The starting design is an antibody Fv modelled against a FeoA family protein from Desulfovibrionaceae.

Target: MSLHKTLSSVGSGQTAFVIAIDADNKAKIRLESMGIIPGIEVDVLNNASGPLIVSVGEGRIMVERRVAKRVLVA

Starting design: VH: QVQLVQSGAEVKKPGASVKVSCKAFGYTFTDYQMHWVRQAPGQGLEWVGWIKPNSGNTNYAQKFQGRVTMTRDTSISTAYMELSRLRSDDTAVYYCARLGRGTTWLDIWGQGTMVTVSS VL: DIQMTQSPSSVSASVGDRVTIACRASESVYDVLNWYQQRPGKAPQLLIYAASHLQSGVPSRFSGSGSGTDFTLTINSLQPEDFATYYCQQAYSEPWTFGGGTKLEIK

This is the structural model for those sequences.
């Protein structure tokens, strides 16, 4: 478990390296089905006051901030 | 369809150099990092380093720093690994392997090139 | 450098058996761990990525579990084509390092 950096703290236009998902199994499976998997890079397209918009591979997905706080990044 | 094809086996004397090639088929060569991994006979796998074909940027494991050079020719979709000042313990099969785009796993491997260093 | 230790180094089993292979990292690699299969005389092939995700085309009898420092590869109901050497590999920190391998032999 890490308290330092999560996807929710990654600024717009920045890239994050996913290292783990600190969530219950149901939420974890849901995130991973959208392509947020440990060992991948995610581009944060928008991170302001609302949900994050991120690019994973060729897809764009919306990630609720509450959920993004559970995605550990380096 | 996606495939990496490596050059043939090499026999070298200690102190020589070897250059192994790895030609990519069926995908956009410049979109994926190329990694090199070696395997001494009867032993496990050892990471050598990577090259980014689009920029030519490289990163080598410290153990090989100063002896390995990775290059590429994007016009023929080919990566190269050159190892100099060969010693008997460099005898190994050398694999090229493609990094899945945006990932940290090696999804396509070449068939391997046996390099034998003997006196 | 992060050391990866596999156990056992070899195992002898019969078709239909269940086999587990352990992999331990000297420090946390979180979930950034891969498994490769190498059949005799062949190049390695990606089997599992991100600790538990099966690569496309990999049979469901393979599964991966674990996080942090302790990981397990499980093969249910062994088939003849599963007799190979299996390697774990951390991709959290360079240099990337592999376990020493586990050779699975037919009994």
């Amino acid at each position: 478990m890490s308290l330092h950096k999560t996807l929710s703290s990654v600024g717009s236009g920045q890239t994050a390296f996913v290292i783990a998902i600190d969530a219950d199994n149901k939420a974890k499976i849901r995130l991973e089905s959208m392509g947020i998997i440990p060992g991948i890079e995610v581009d944060v397209l928008n991170n302001a006051s609302g949900p994050l918009i991120v690019s994973v591979g060729e897809g764009r997905i919306m990630v609720e901030r509450r959920v993004a706080k559970r995605v550990l990044v380096a | 369809q996606v495939q990496l094809v490596q050059s043939g086996a090499e026999v070298k004397k200690p102190g020589a150099s070897v250059k192994v090639s790895c030609k990519a088929f069926g995908y956009t060569f410049t979109d994926y990092q190329m990694h090199w991994v070696r395997q001494a006979p009867g032993q496990g796998l050892e990471w050598v380093g990577w090259i980014k074909p689009n920029s030519g940027n490289t990163n080598y494991a410290q153990k090989f720093q100063g002896r390995v050079t990775m290059t590429r020719d994007t016009s023929i979709s080919t990566a190269y690994m050159e190892l100099s000042r060969l010693r008997s313990d460099d005898t190994a099969v050398y694999y090229c392997a493609r990094l899945g785009r945006g990932t940290t796993w090696l999804d396509i491997w070449g068939q391997g090139t046996m390099v034998t260093v003997s006196s | 450098d992060i050391q990866m230790t596999q156990s056992p180094s070899s195992v002898s089993a019969s078709v239909g058996d269940r086999v587990t292979i352990a992999c331990r990292a000297s420090e946390s690699v979180y979930d950034v761990l891969n498994w490769y299969q190498q059949r005799p005389g062949k190049a390695p092939q990606l089997l599992i990525y991100a600790a538990s995700h099966l690569q496309s085309g990999v049979p469901s009898r393979f599964s991966g579990s674990g996080s942090g420092t302790d990981f397990t590869l499980t093969i249910n109901s062994l088939q003849p084509e599963d007799f190979a050497t299996y390697y774990c590999q951390q991709a959290y920190s360079e240099p990337w390092t592999f376990g020493g391998g586990t050779k699975l032999e037919i009994k």

Every structure here is predicted, and every effect on binding is a model's judgement of the interface rather than a measurement. Antibody residues are marked heavy or light and numbered sequentially along each chain.

The Fv sits across the target strand segment F17 to A20 and the stretch from I37 to E41, where a loop runs into another strand. Backbone hydrogen bonds join heavy G102 to target E41, heavy T104 to target G39, and light D31 to target I19. Aromatic and small aliphatic side chains cover the largely nonpolar surface around these bonds, while light H53 reaches target E32 on a helix. This design is the current lead as we begin.

## Mutant 1: light A50

Light A50→F is predicted to diminish binding sharply. The CDR-L2 alanine rests against target P38, whereas the phenylalanine mutant cannot be placed reliably on the target. A space that suits a methyl group is probably too shallow for a ring.

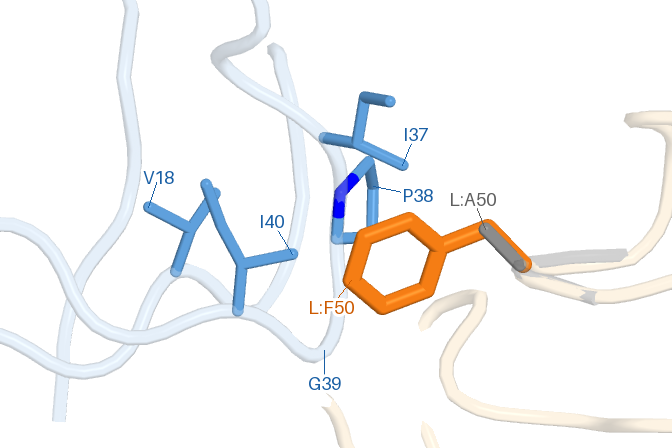
Light A50→F overlaid on the lead's pose, with the old side chain gray, the new one orange and target residues, including I37, P38 and G39, blue. Dashes in these pictures mark polar contacts in a single prediction; some don't hold up in repeat predictions, and the text doesn't count them.

## Mutant 2: heavy T104

With heavy T104→Q, computed binding goes down. This CDR-H3 threonine contacts target F17 and G39, hydrogen bonding to the latter's backbone through both main chain and side chain. Glutamine leaves the pose uncertain, perhaps because its polar group lies too far out to replace the hydroxyl.

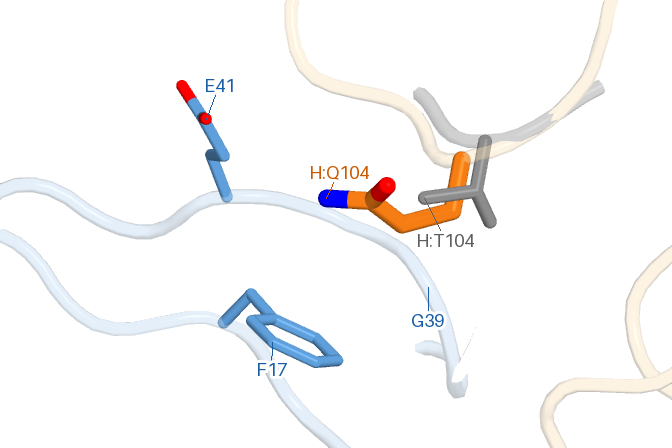
Heavy T104→Q beside target F17, G39 and E41.

## Mutant 3: heavy G102 and T103

Combining heavy G102→W with heavy T103→S gives a much poorer predicted binder. In CDR-H3, the glycine bonds to the backbone of target E41, and the threonine only grazes target G39 and I40. The mutant has no dependable pose. Tryptophan may suit this acidic spot badly, but the two replacements cannot be separated.

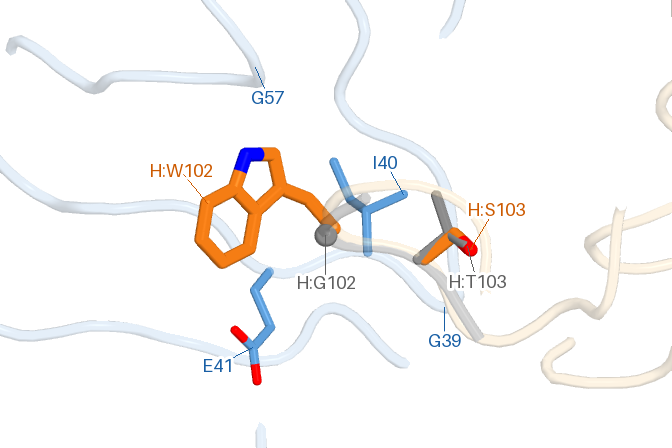
Heavy G102→W and T103→S overlaid on the lead's pose, near target G39, I40 and E41.

## Mutant 4: light Y30

Predicted affinity is far lower with light Y30→L. The CDR-L1 tyrosine lies over target I19 and A20, and without it the model finds no convincing arrangement. Leucine is also hydrophobic, so the ring's breadth or its hydroxyl seems to matter.

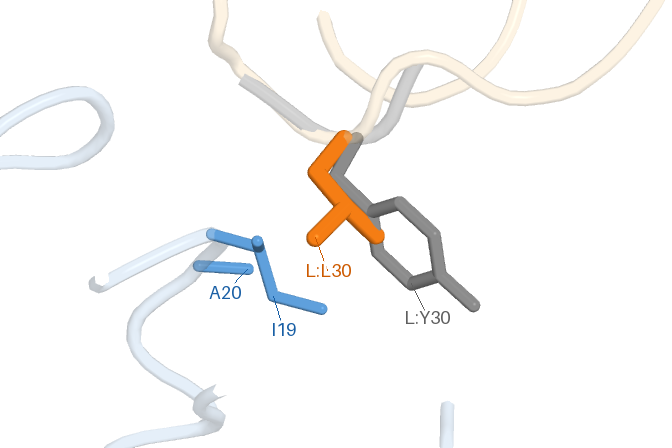
Light Y30→L overlaid on the lead's pose, beside target I19 and A20.

## Mutant 5: heavy G102

Heavy G102→N underperforms badly in silico. Asparagine could in principle keep glycine's backbone bond to target E41, but the complex is too uncertain to tell. Its short, neutral side chain may cost the loop flexibility without gaining an interaction in return.

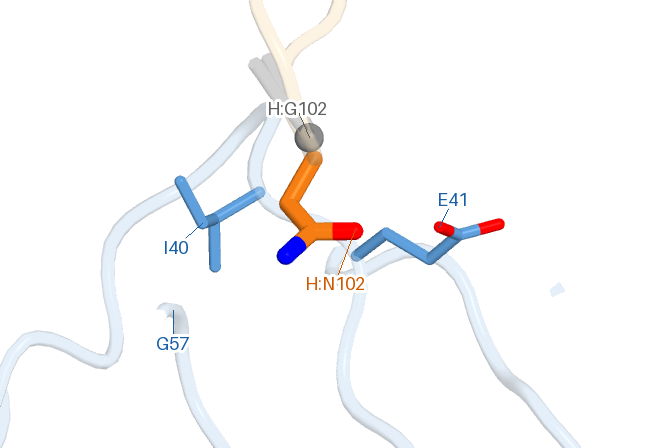
Heavy G102→N near target I40, E41 and G57.

## Mutant 6: heavy W105 and light Y30

Computed binding drops steeply when heavy W105→Y accompanies light Y30→L. The CDR-H3 tryptophan covers target G39 and I40, and the light tyrosine covers target I19 and A20. Neither new residue can be located with confidence. The leucine is damaging alone, so this pair says little about the heavy replacement.

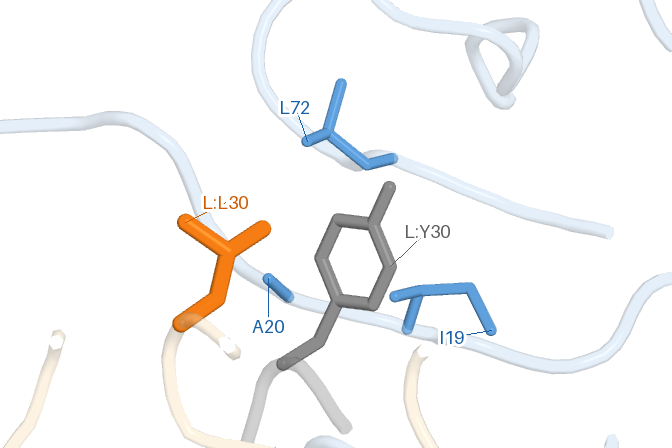
Light Y30→L with target I19, A20 and L72.

## Mutant 7: heavy T104 and light D31

Together, heavy T104→P and light D31→S are predicted to diminish binding greatly. The original residues make backbone bonds to target G39 and I19 respectively, and the mutant's placement is unresolved. Proline lacks both a backbone NH and a hydroxyl, which makes it a plausible cause, though the pair does not isolate it.

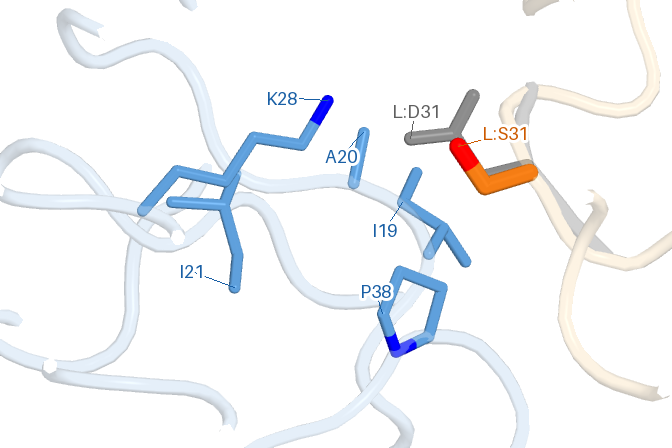
Light D31→S overlaid on the lead's pose, near target I19, K28 and P38.

## Mutant 8: heavy W105

On its own, heavy W105→Y makes a far poorer predicted binder. Tyrosine keeps an aromatic ring but yields no trustworthy pose. Target G39 has no side chain, so the surface beside target I40 may need the wider face of an indole to cover it.

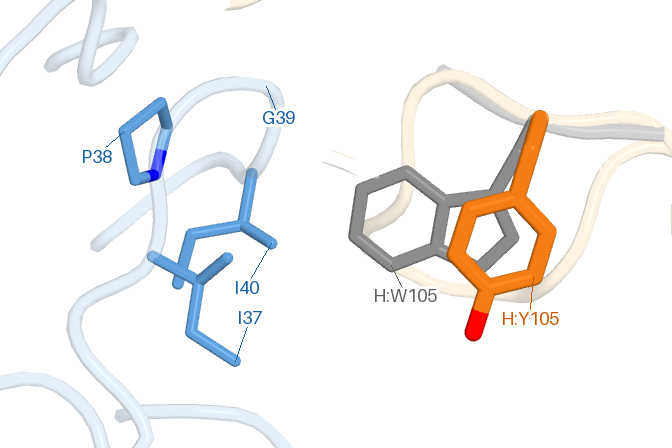
Heavy W105→Y overlaid on the lead's pose, with target I37 through I40.

## Mutant 9: light V32

Light V32→T lowers predicted affinity. The CDR-L1 valine nestles among target F17, I19 and G39, while the threonine's contacts remain uncertain. The two have nearly the same shape, which points to the cost of burying a hydroxyl in nonpolar surroundings.

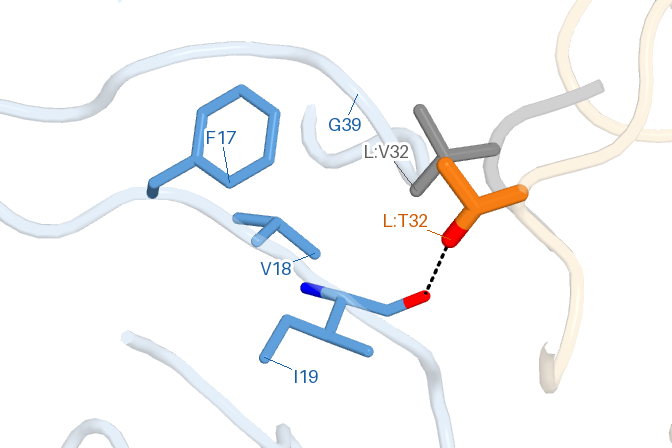
Light V32→T among target F17, V18, I19 and G39.

## Mutant 10: light H53

The light H53→N mutant underperforms by a wide margin in silico. The CDR-L2 histidine both leans on target E32 and hydrogen bonds to it. Asparagine can also donate a hydrogen bond, but no clear pose emerges, possibly because it is shorter and has no ring to offer.

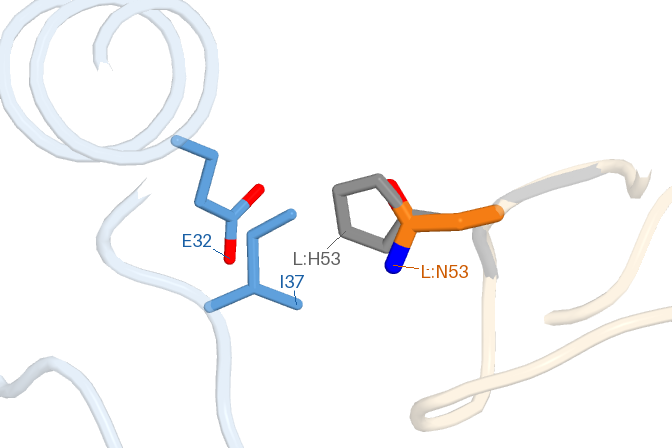
Light H53→N overlaid on the lead's pose, facing target E32 and I37.

## Mutant 11: heavy W105

Heavy W105→S sends computed binding far down. Serine has little surface to lay over target G39 and I40, and the model cannot settle on a complex. Taken with the tyrosine result, this suggests a need for a large, flat side chain.

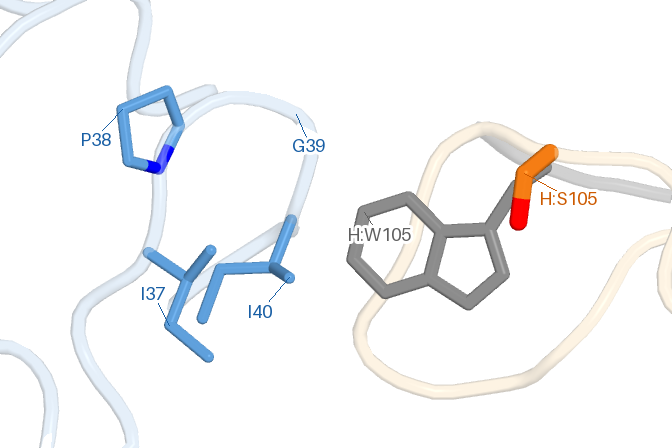
Heavy W105→S overlaid on the lead's pose, with target I37 through I40.

## Mutant 12: heavy N57

Heavy N57→D is predicted to boost binding, and this mutant becomes the current lead. Neither residue at this CDR-H2 position touches the target consistently. The replacement adds a negative charge with little change in shape, but the contacts do not explain the gain.

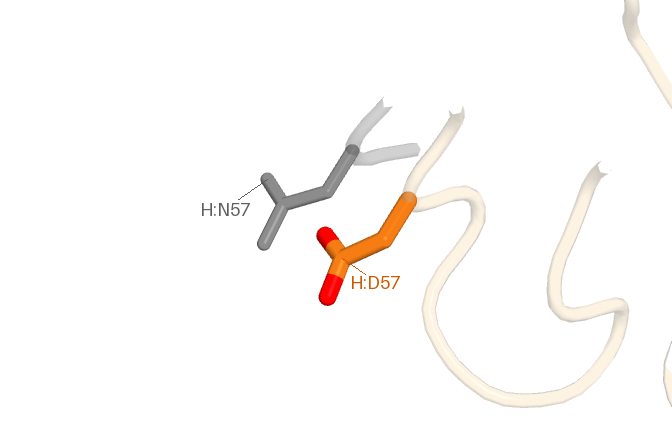
Heavy N57→D, with no target residue close enough to show.

## Mutant 13: light D31

Predicted affinity falls far below that of the current lead with light D31→T. The CDR-L1 aspartate makes a backbone bond to target I19 and touches target P38. Threonine gives no reliable pose. Its branch next to the main chain may crowd the site or distort that bond.

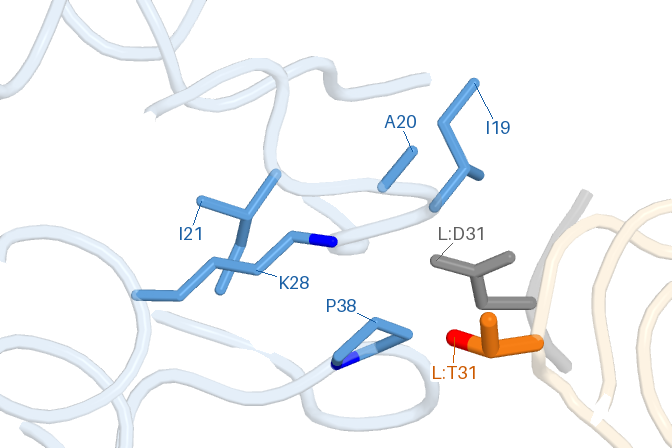
Light D31→T near target I19, K28 and P38.

## Mutant 14: light A91

Light A91→W produces a much poorer predicted binder. The CDR-L3 alanine only brushes target F17, and the tryptophan mutant has no well-defined placement. A faint contact need not mean spare room: the indole may collide with the target or with neighbouring antibody loops.

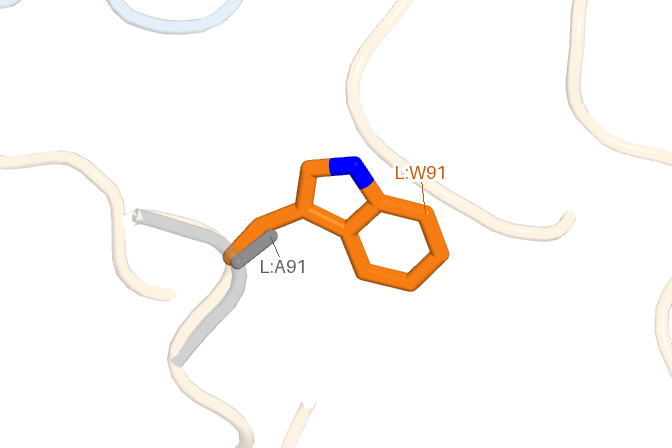
Light A91→W overlaid on the lead's pose, with no target residue close enough to show.

## Mutant 15: heavy Q33 and light D31

Heavy Q33→N with light D31→S outperforms the current lead in silico, and both are carried forward alongside heavy D57. The heavy position, in CDR-H1, has no lasting target contact before or after. The serine keeps the backbone bond to target I19 and the contact with target P38, so a small, unbranched residue seems to fit. These contacts do not explain the gain, and neither replacement can take sole credit.

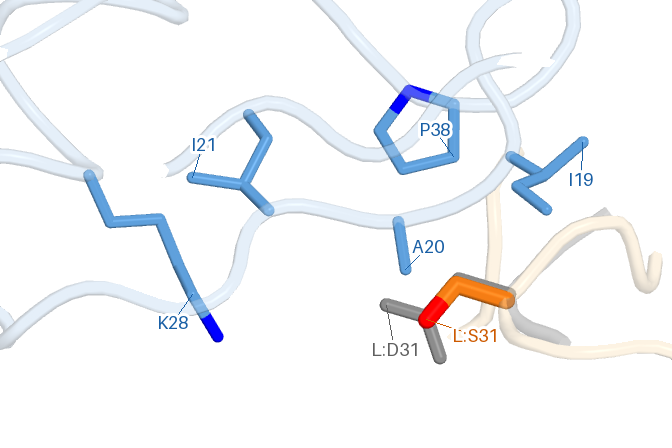
Light D31→S near target I19, K28 and P38.

## Mutant 16: light Y30 and S31

With light Y30→V and light S31→W, computed binding goes down sharply. In the current lead both positions engage target I19, and the serine also meets target P38. The mutant's contacts cannot be read with confidence. Losing the ring at one position, adding bulk at the next, or both could be responsible.

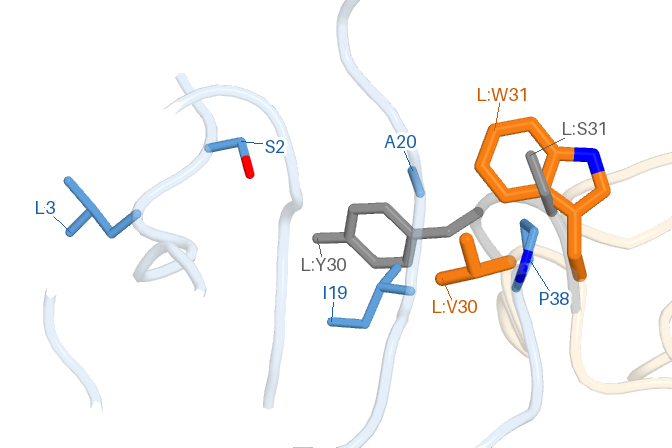
Light Y30→V and S31→W with target residues including I19, A20 and P38.

## Mutant 17: heavy G102

Heavy G102→R is predicted to boost binding greatly, and the mutant takes over as the current lead. In the preceding lead, the glycine only skims target G39, I40 and E41. Arginine restores the backbone bond to target E41, lies along that residue, and forms salt bridges with target E41 and D43.

The position can therefore hold a large side chain. Reach combined with positive charge probably sets arginine apart from asparagine and tryptophan, although those were tried in the starting design, and tryptophan only in a pair.

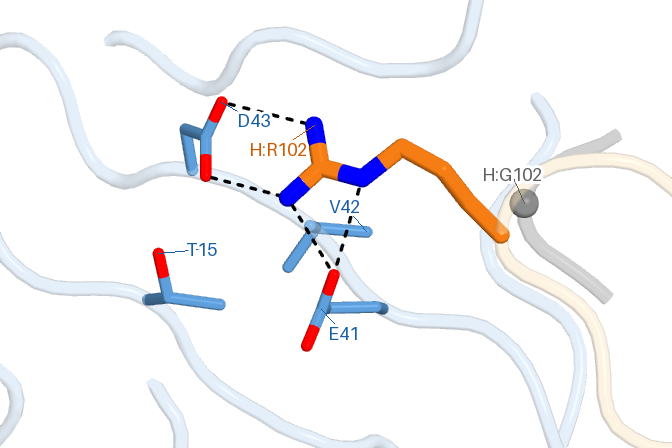
Heavy G102→R with target T15, E41, V42 and D43.

## The final design

The best design overall is mutant 17: VH: QVQLVQSGAEVKKPGASVKVSCKAFGYTFTDYNMHWVRQAPGQGLEWVGWIKPNSGDTNYAQKFQGRVTMTRDTSISTAYMELSRLRSDDTAVYYCARLGRRTTWLDIWGQGTMVTVSS VL: DIQMTQSPSSVSASVGDRVTIACRASESVYSVLNWYQQRPGKAPQLLIYAASHLQSGVPSRFSGSGSGTDFTLTINSLQPEDFATYYCQQAYSEPWTFGGGTKLEIK

It carries heavy Q33→N, heavy N57→D, heavy G102→R and light D31→S, and is a far better predicted binder than the start. In its confidently modelled interface, light Y30 also hydrogen bonds to target H4 and touches target L72, while light H53 extends to target I37.

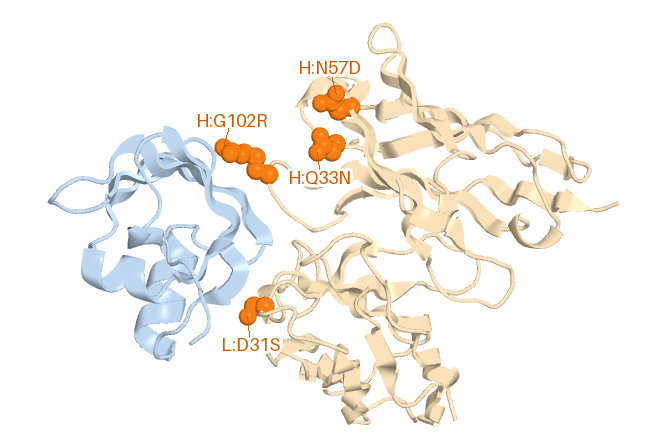
The final complex, with the target pale blue, the antibody pale orange and side chains that differ from the start as orange spheres.

## What this target wants from a binder

The predictions favor backbone bonds to target I19, G39 and E41, surrounded by closely fitted side chains. On the heavy chain, that means a long, positive residue at 102 for target E41 and D43, threonine at 104 for target F17 and G39, and tryptophan at 105 over target G39 and I40.

On the light chain, they favor tyrosine at 30, a small residue such as serine at 31, nonpolar valine at 32, alanine at 50 against target P38, and histidine at 53 for target E32. Light Y92 also meets target I19, though it is untested.

They disfavor bulk at light 50 and 91, threonine at light 31 or 32, glutamine at heavy 104, asparagine at heavy 102, and smaller substitutes for the rings of heavy W105, light Y30 and light H53. The largest predicted gain comes from leaving the nonpolar centre intact and matching the negative charge beside it.